The target was calmodulin.

Target sequence: MEDAFTEEQIAEFKEAFRIFDKDGDGTISTKELGTVLRSLGQNPTEAELQDMITEVDANGNGTIEYPEFLTMMSKKMKDSDTNEAEMREAFRLFDKDENGFISADELRHIMTNLGERLTEEECFEMIKEADVDGDGQINYEEFIKMMSSK

Starting minibinder sequence: PPPPESRRRRRRRLRRRFAYAVFEYLLIRRLQRNPAIPPAAVEEIRAELEEARRSGDLRLYRALIRVIDFALWLIELAQ

Structure prediction before any mutation:
């Protein structure tokens, strides 16, 4: 556990686990999993829910405990964080000028469209460390660095 | 009102906001592309995420992203 997660990520996963674990007993049950899957338009049976838990439950006790949840999130993040095709697609959509860069102004526009209002100064501050060239723009590699956990 | 943040802490907070906005965008695209996920469910999820974000409850917003991401991962494993 010294490995993949920052303190901020651990706090986020703990909060996510708390959303599942509504009764606070330290486990995710088939009831709680079913509620979330139905919100995704699934209609799993109790047997199907049990099968899903069994697939990821290293202890075999029929529930998902927080340490198991963290382990699964670590495994999943390795798979998700390296999906180059999706990241390049996002970059292309954000790079509206198609010049290979996203400027601070484009970032501000993107963030507004995603529901986040940032000032021009905040956007410039955000890219400052990732903008290794110091030109007020970021390329794909710098975009990936900003997306990466530190 | 809370005290001013240090410059480094503010930069990290801004980056997390950006990362989660992009992560939400990508998550929605994954949901849209999965044939097992009805379009109506995607729109309900989008509305729930927007409400959490608009309310300023960033912990809830980010937790919801993780919950949906985890659930979609389980669906993908079953496929």
């Amino acid at each position: 556990m010294e490995d993949a997660f920052t303190e901020e990520q651990i706090a986020e996963f703990k909060e996510a686990f708390r959303i599942f674990d509504k009764d606070g007993d330290g486990t995710i049950s088939t009831k709680e999993l079913g509620t979330v899957l139905r919100s995704l338009g699934q209609n799993p049976t109790e047997a199907e829910l049990q099968d899903m838990i069994t697939e990821v439950d290293a202890n075999g006790n029929g529930t998902i405990e927080y340490p198991e949840f963290l382990t699964m999130m670590s495994k999943k993040m390795k798979d998700s964080d390296t999906n180059e095709a999706e990241m390049r697609e996002a970059f292309r959509l954000f790079d509206k000028d198609e010049n290979g860069f996203i400027s601070a102004d484009e970032l501000r526009h993107i963030m507004t469209n995603l529901g986040e209002r940032l000032t021009e100064e905040e956007c410039f501050e955000m890219i400052k460390e990732a903008d290794v060239d110091g030109d007020g723009q970021i390329n794909y590699e710098e975009f990936i660095k900003m997306m990466s956990s530190k | 009102p809370p005290p001013p943040e240090s410059r480094r802490r503010r930069r990290r907070r801004l980056r997390r906001r950006f990362a989660y906005a992009v992560f939400e965008y990508l998550l929605i695209r994954r949901l849209q592309r999965n044939p097992a996920i009805p379009p109506a469910a995607v729109e309900e999820i989008r509305a729930e995420l927007e409400e959490a974000r608009r309310s300023g409850d960033l912990r809830l917003y980010r937790a919801l992203i993780r919950v949906i991401d985890f659930a979609l991962w389980l669906i993908e494993l079953a496929q």

All structures and outcomes described here were computed with a structural model, and remain plausible predictions that have not been checked by experiment.

Round 1 tried R66Y in the binder's third helix, and predicted binding improved. The arginine had rested against target F13 and M73; tyrosine kept these neighbors and added target E12. An aromatic ring probably suited this largely nonpolar patch better than a charged side chain. The mutant became the incumbent, the design on which further mutations were made and judged.

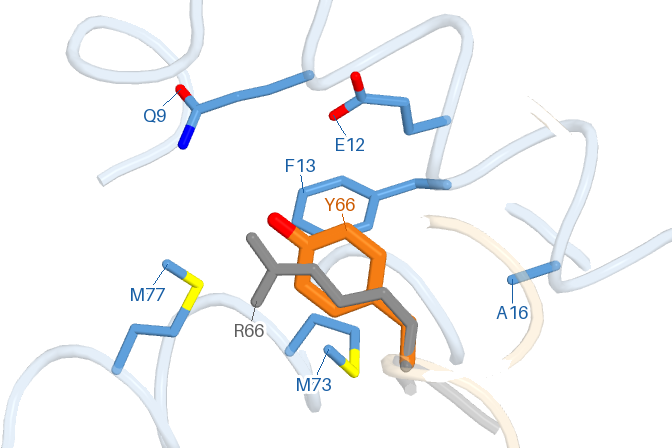
R66Y near target E12, F13 and M73, with the old side chain in gray, the new one in orange and target residues in blue. Only one of the repeated predictions is pictured each time, with dashes for its possible hydrogen bonds; a bond that most other predictions lack is treated as absent in the text.

Round 2 made A63W, also in helix 3, which was predicted to diminish binding greatly. Alanine had fitted against target E15 and A16, whereas tryptophan could not be placed reliably. Most likely there was too little room for it. The incumbent stayed.

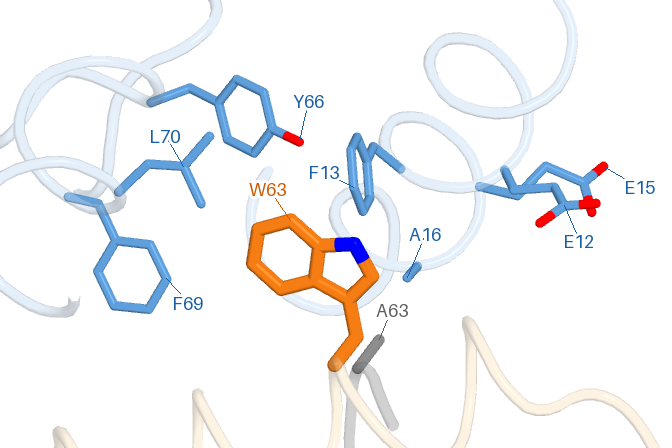
A63W with target E12, F13, E15 and A16.

In round 3, F18Y+L26E+R62Q proved far inferior by the score. In helix 1, F18 had occupied a hydrophobic pocket formed by target L107, M111, M126, F143, M146 and M147. Tyrosine lost L107, M126 and M146 while gaining target M87, perhaps because its hydroxyl was costly to bury. Binder E26 put an acid beside target E86, and Q62 in helix 3 gave up a salt bridge to target E12. Any of these could have contributed.

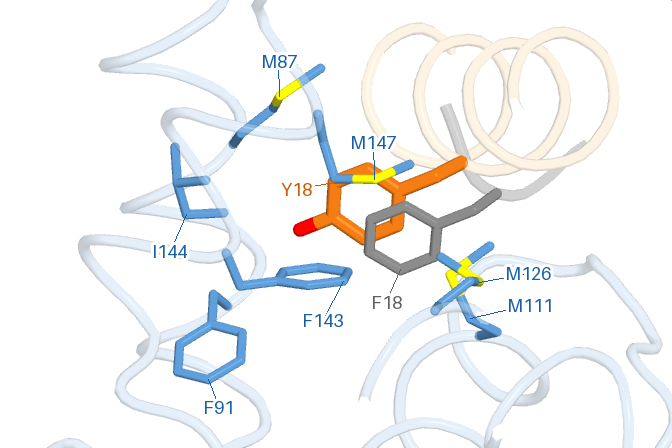
F18Y among target M87, M111, M126, F143 and M147.

With R15Y+L26I+A36L in round 4, the modelled interaction got weaker. In helix 1, Y15 traded a hydrogen bond to the backbone of target M126 for one to target E129, and I26 stayed against target E86 and A90. Loop residue L36 kept its backbone bond to target Q42. Binder R11 lost its salt bridge to target E125, but others formed nearby, leaving no clear cause.

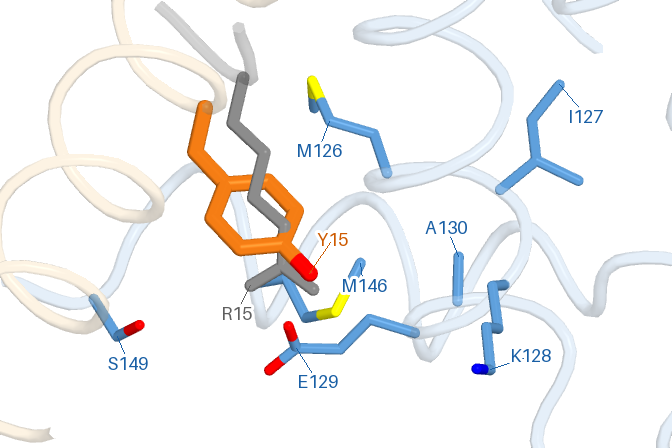
R15Y beside target M126, E129 and M146.

Round 5 tested A36N, and predicted binding was essentially unchanged. This loop position bonded to target Q42 through its backbone, which alanine, leucine and asparagine could all supply. The mutation was not kept.

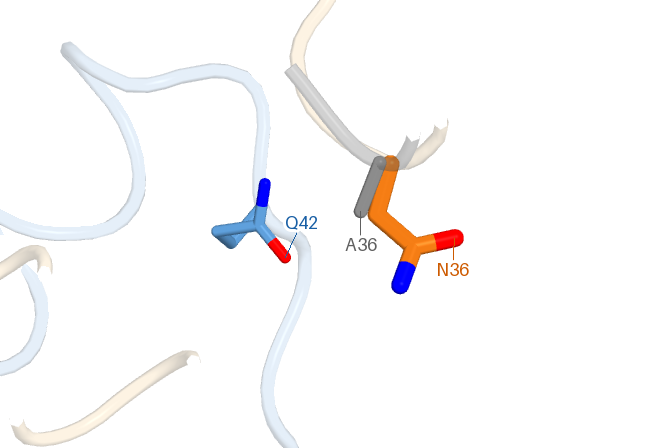
A36N next to target Q42.

Round 6, L14A+R17Y+I45V, was computed to be highly unfavorable. In helix 1, shortening L14 removed its contacts with target E122 and E125, and Y17 lay against target M111 and E116 without the arginine's salt bridge to E116. In helix 2, V45 only grazed target L40, which isoleucine had covered. The effects of lost packing and lost charge could not be separated.

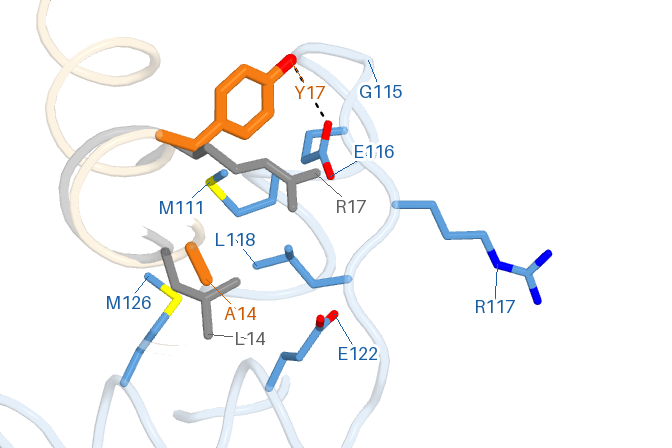
L14A and R17Y with target M111, E116, L118, E122 and M126.

Round 7 made R17M alone, and predicted binding was sharply reduced. Methionine merely brushed target M111 and E116, and the salt bridge to E116 disappeared. This suggested that the acidic rim of the pocket was better served by a positive charge than by a nonpolar chain.

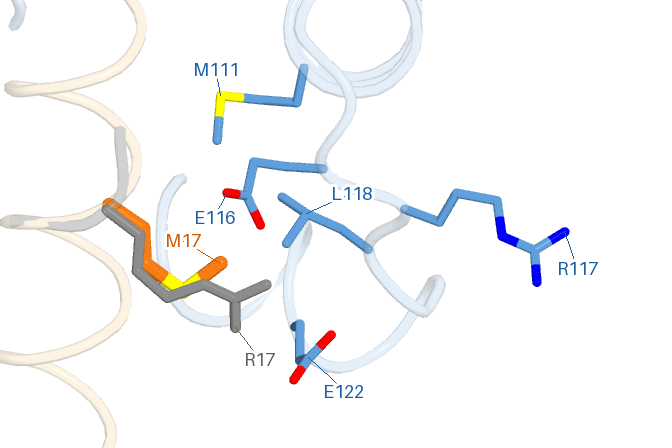
R17M near target M111, E116 and E122.

R17P, in round 8, was inferior to the incumbent by the score. Proline touched target M111 and E116 but, like tyrosine and methionine, offered no salt bridge. It also tends to disrupt helices, and the contacts did not explain why it cost less than methionine.

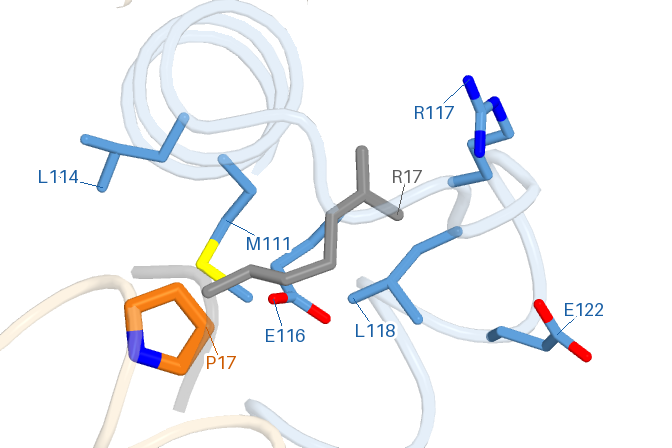
R17P near target M111, L114 and E116.

Round 9 introduced L58Q in helix 3, which was predicted to boost binding. Leucine had made no lasting contact with the target, and glutamine only just reached target E116. Elsewhere, binder R62 gained a salt bridge to target E8, and binder R15 a hydrogen bond to the backbone of target K128. The benefit may have been indirect, or a polar residue may have suited this edge of the interface. L58Q joined R66Y in the incumbent.

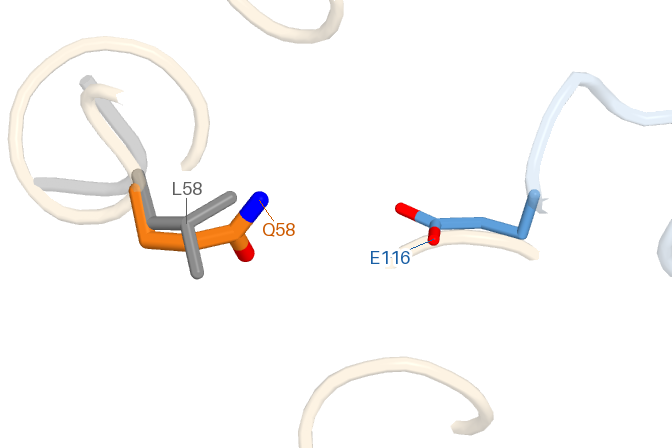
L58Q beside target E116.

Round 10 tried R62K, and the modelled interaction became much weaker. Arginine had paired with target E8 and E12, while lysine paired with E12 alone. Arginine's broad guanidinium group can span neighboring carboxylates more readily than lysine's amine, so preserving the charge was apparently not enough.

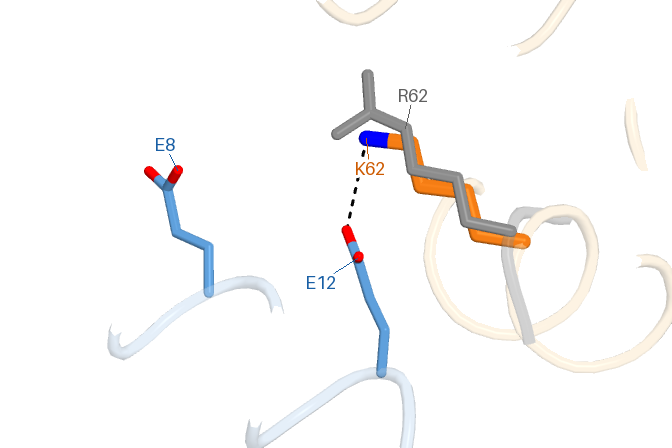
R62K with target E8 and E12.

In round 11, R11H+I45T+R62Q reduced predicted binding. In helix 1, H11 touched target E129 but lacked the arginine's salt bridges to target E125 and E129. Binder T45 scarcely reached target L40, and Q62 lost the ion pairs with target E8 and E12. Each mutation gave something up, so none could be blamed alone.

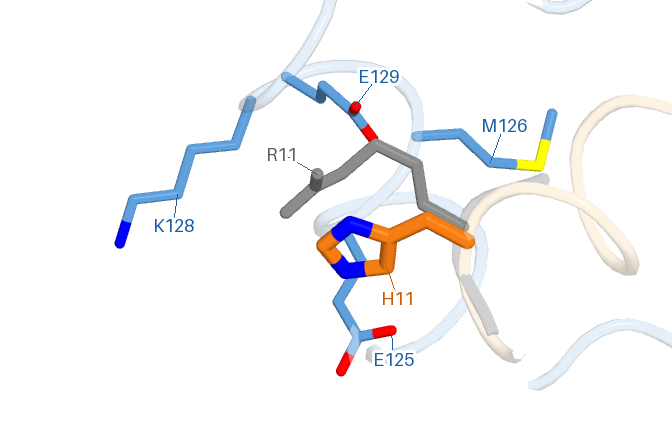
R11H near target E125, M126, K128 and E129.

Round 12 combined A19Q+V67A+L74F and was computed to be favorable. In helix 1, Q19 kept alanine's contact with target M147 and added hydrogen bonds to the backbone of target M146 and S149. In helix 3, A67 let go of target V36 but stayed against A16, I19 and F20. Binder F74 retained target L33 and V56 and extended to M52 and I64, plausibly filling that hydrophobic pocket more fully. No variant isolated these mutations, and all three entered the incumbent.

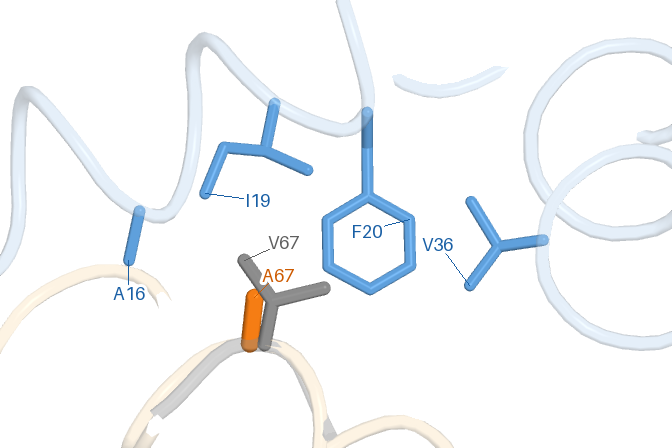
V67A among target A16, I19, F20 and V36.

Round 13 made R62F, which was predicted to diminish binding. The ring leaned on target E12 but could not replace the salt bridges to E8 and E12. Every replacement tried here lost the link to target E8, a likely shared cause, though that did not explain why lysine had cost more than phenylalanine.

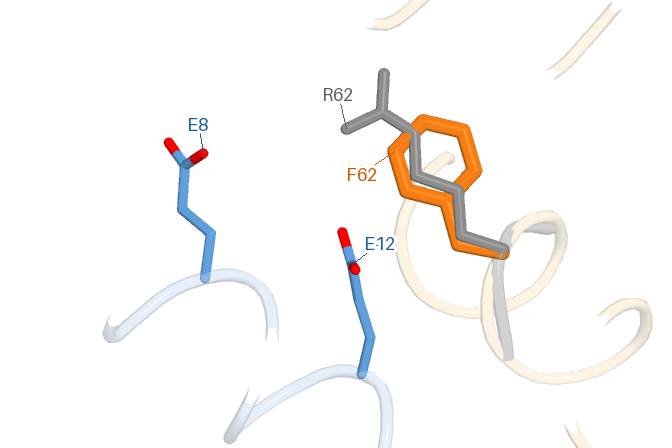
R62F with target E8 and E12.

E5L, in round 14, left the modelled interaction about as strong as before. Neither side chain engaged the target consistently from this spot early in helix 1, and the incumbent was retained.

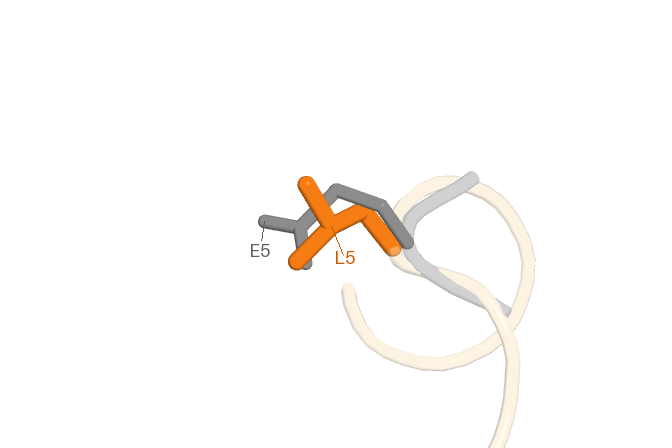
E5L, with no target residue near enough to be drawn.

Round 15 tested D69Q in helix 3, which was computed to be roughly neutral. The salt bridge to target K76 vanished, while binder W73 gained contacts with target M73 and K76. Either the bridge contributed little or the new packing offset its loss. The incumbent kept D69.

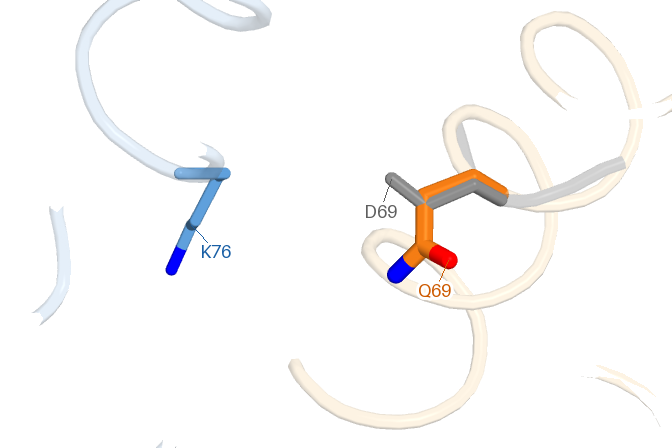
D69Q beside target K76.

In round 16, F18Y+R59L+F70H was inferior by the score. Of the pocket that had held F18, tyrosine retained only target M126 and M146. In helix 3, L59 kept the arginine's neighbors, target A11, E12 and E15, while H70 exchanged target I64 for M73 and stayed against F20, F69 and M72. Adding polarity to hydrophobic pockets was a likely cost, although neither ring change was tested alone.

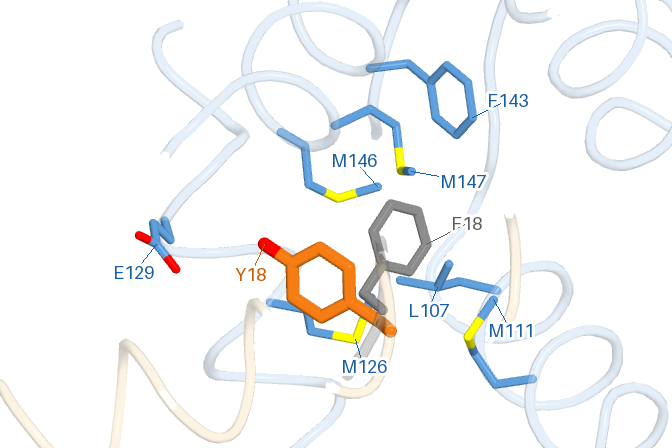
F18Y among target L107, M111, M126, F143 and M146.

Round 17 tried I65L in helix 3, and predicted binding was reduced. Neither residue had a persistent target contact. Binder R15 lost its hydrogen bond to the backbone of target K150, and binder F23 left target M147, but the contacts gave no direct explanation.

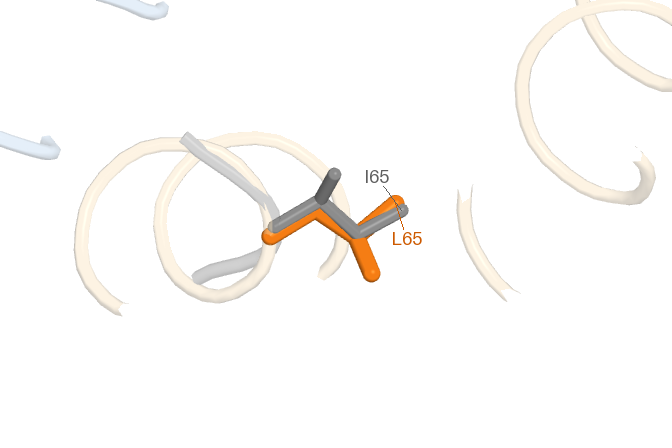
I65L, with no target residue within drawing distance.

With R33F+F74G+L77M in round 18, the modelled interaction got far weaker. In helix 1, F33 lost the arginine's salt bridge to target E89. Glycine at binder position 74 vacated the pocket of target L33, M52, V56 and I64, keeping only a faint contact with M52, and may also have loosened helix 3. Nearby, binder M77 stayed on target E55 and reached M52, apparently too little to compensate.

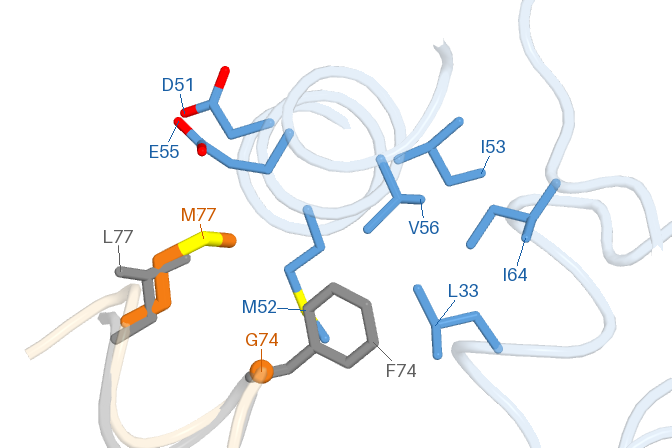
F74G and L77M with target L33, M52, E55, V56 and I64.

Round 19 made F23M in helix 1, and predicted binding was about the same. Phenylalanine had rested on target M147 and methionine hardly met it, suggesting that this contact mattered little. The incumbent stood.

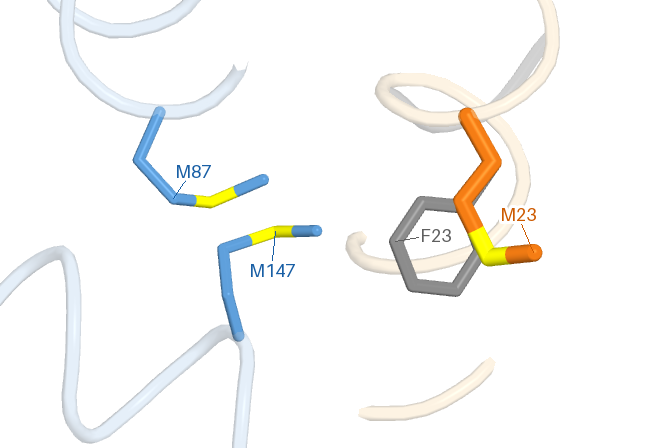
F23M near target M87 and M147.

The best design was the one from round 12, carrying A19Q+L58Q+R66Y+V67A+L74F, and it was far superior to the start by the score.

Final sequence: PPPPESRRRRRRRLRRRFQYAVFEYLLIRRLQRNPAIPPAAVEEIRAELEEARRSGDQRLYRALIYAIDFALWFIELAQ

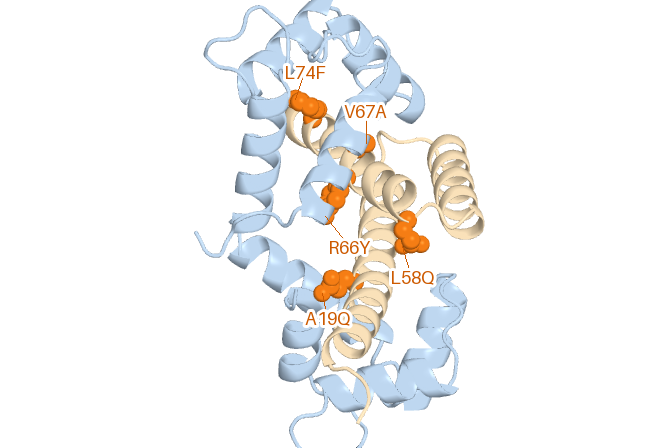
The final complex, with the target in pale blue, the binder in pale orange and side chains that differ from the start as orange spheres.

The predictions favored a binder that filled the hydrophobic pockets in both lobes of calmodulin. Helix 1 presented F18 to the C-terminal lobe, supported by L14, A21, V22 and Y25. Helix 3 presented Y66, F70, W73 and F74 to the N-terminal lobe, with a small residue preferred at binder position 63. Binder Q19, bonding to the target's backbone, was favored as part of a set with A67 and F74, and polar Q58 was favored at the edge.

Around these pockets, the predictions favored arginines facing the target's glutamates, most clearly binder R17 with target E116 and binder R62 with target E8 and E12. Binder positions 5, 23, 36 and 69 tolerated the single mutations tried. The predictions argued against bulk at 63, leucine at 65, and replacing R17 or R62, the latter even with lysine. On the less direct evidence of combined mutations, they also disfavored more polar rings at binder positions 18 and 70 and smaller side chains at 14, 45 and 74.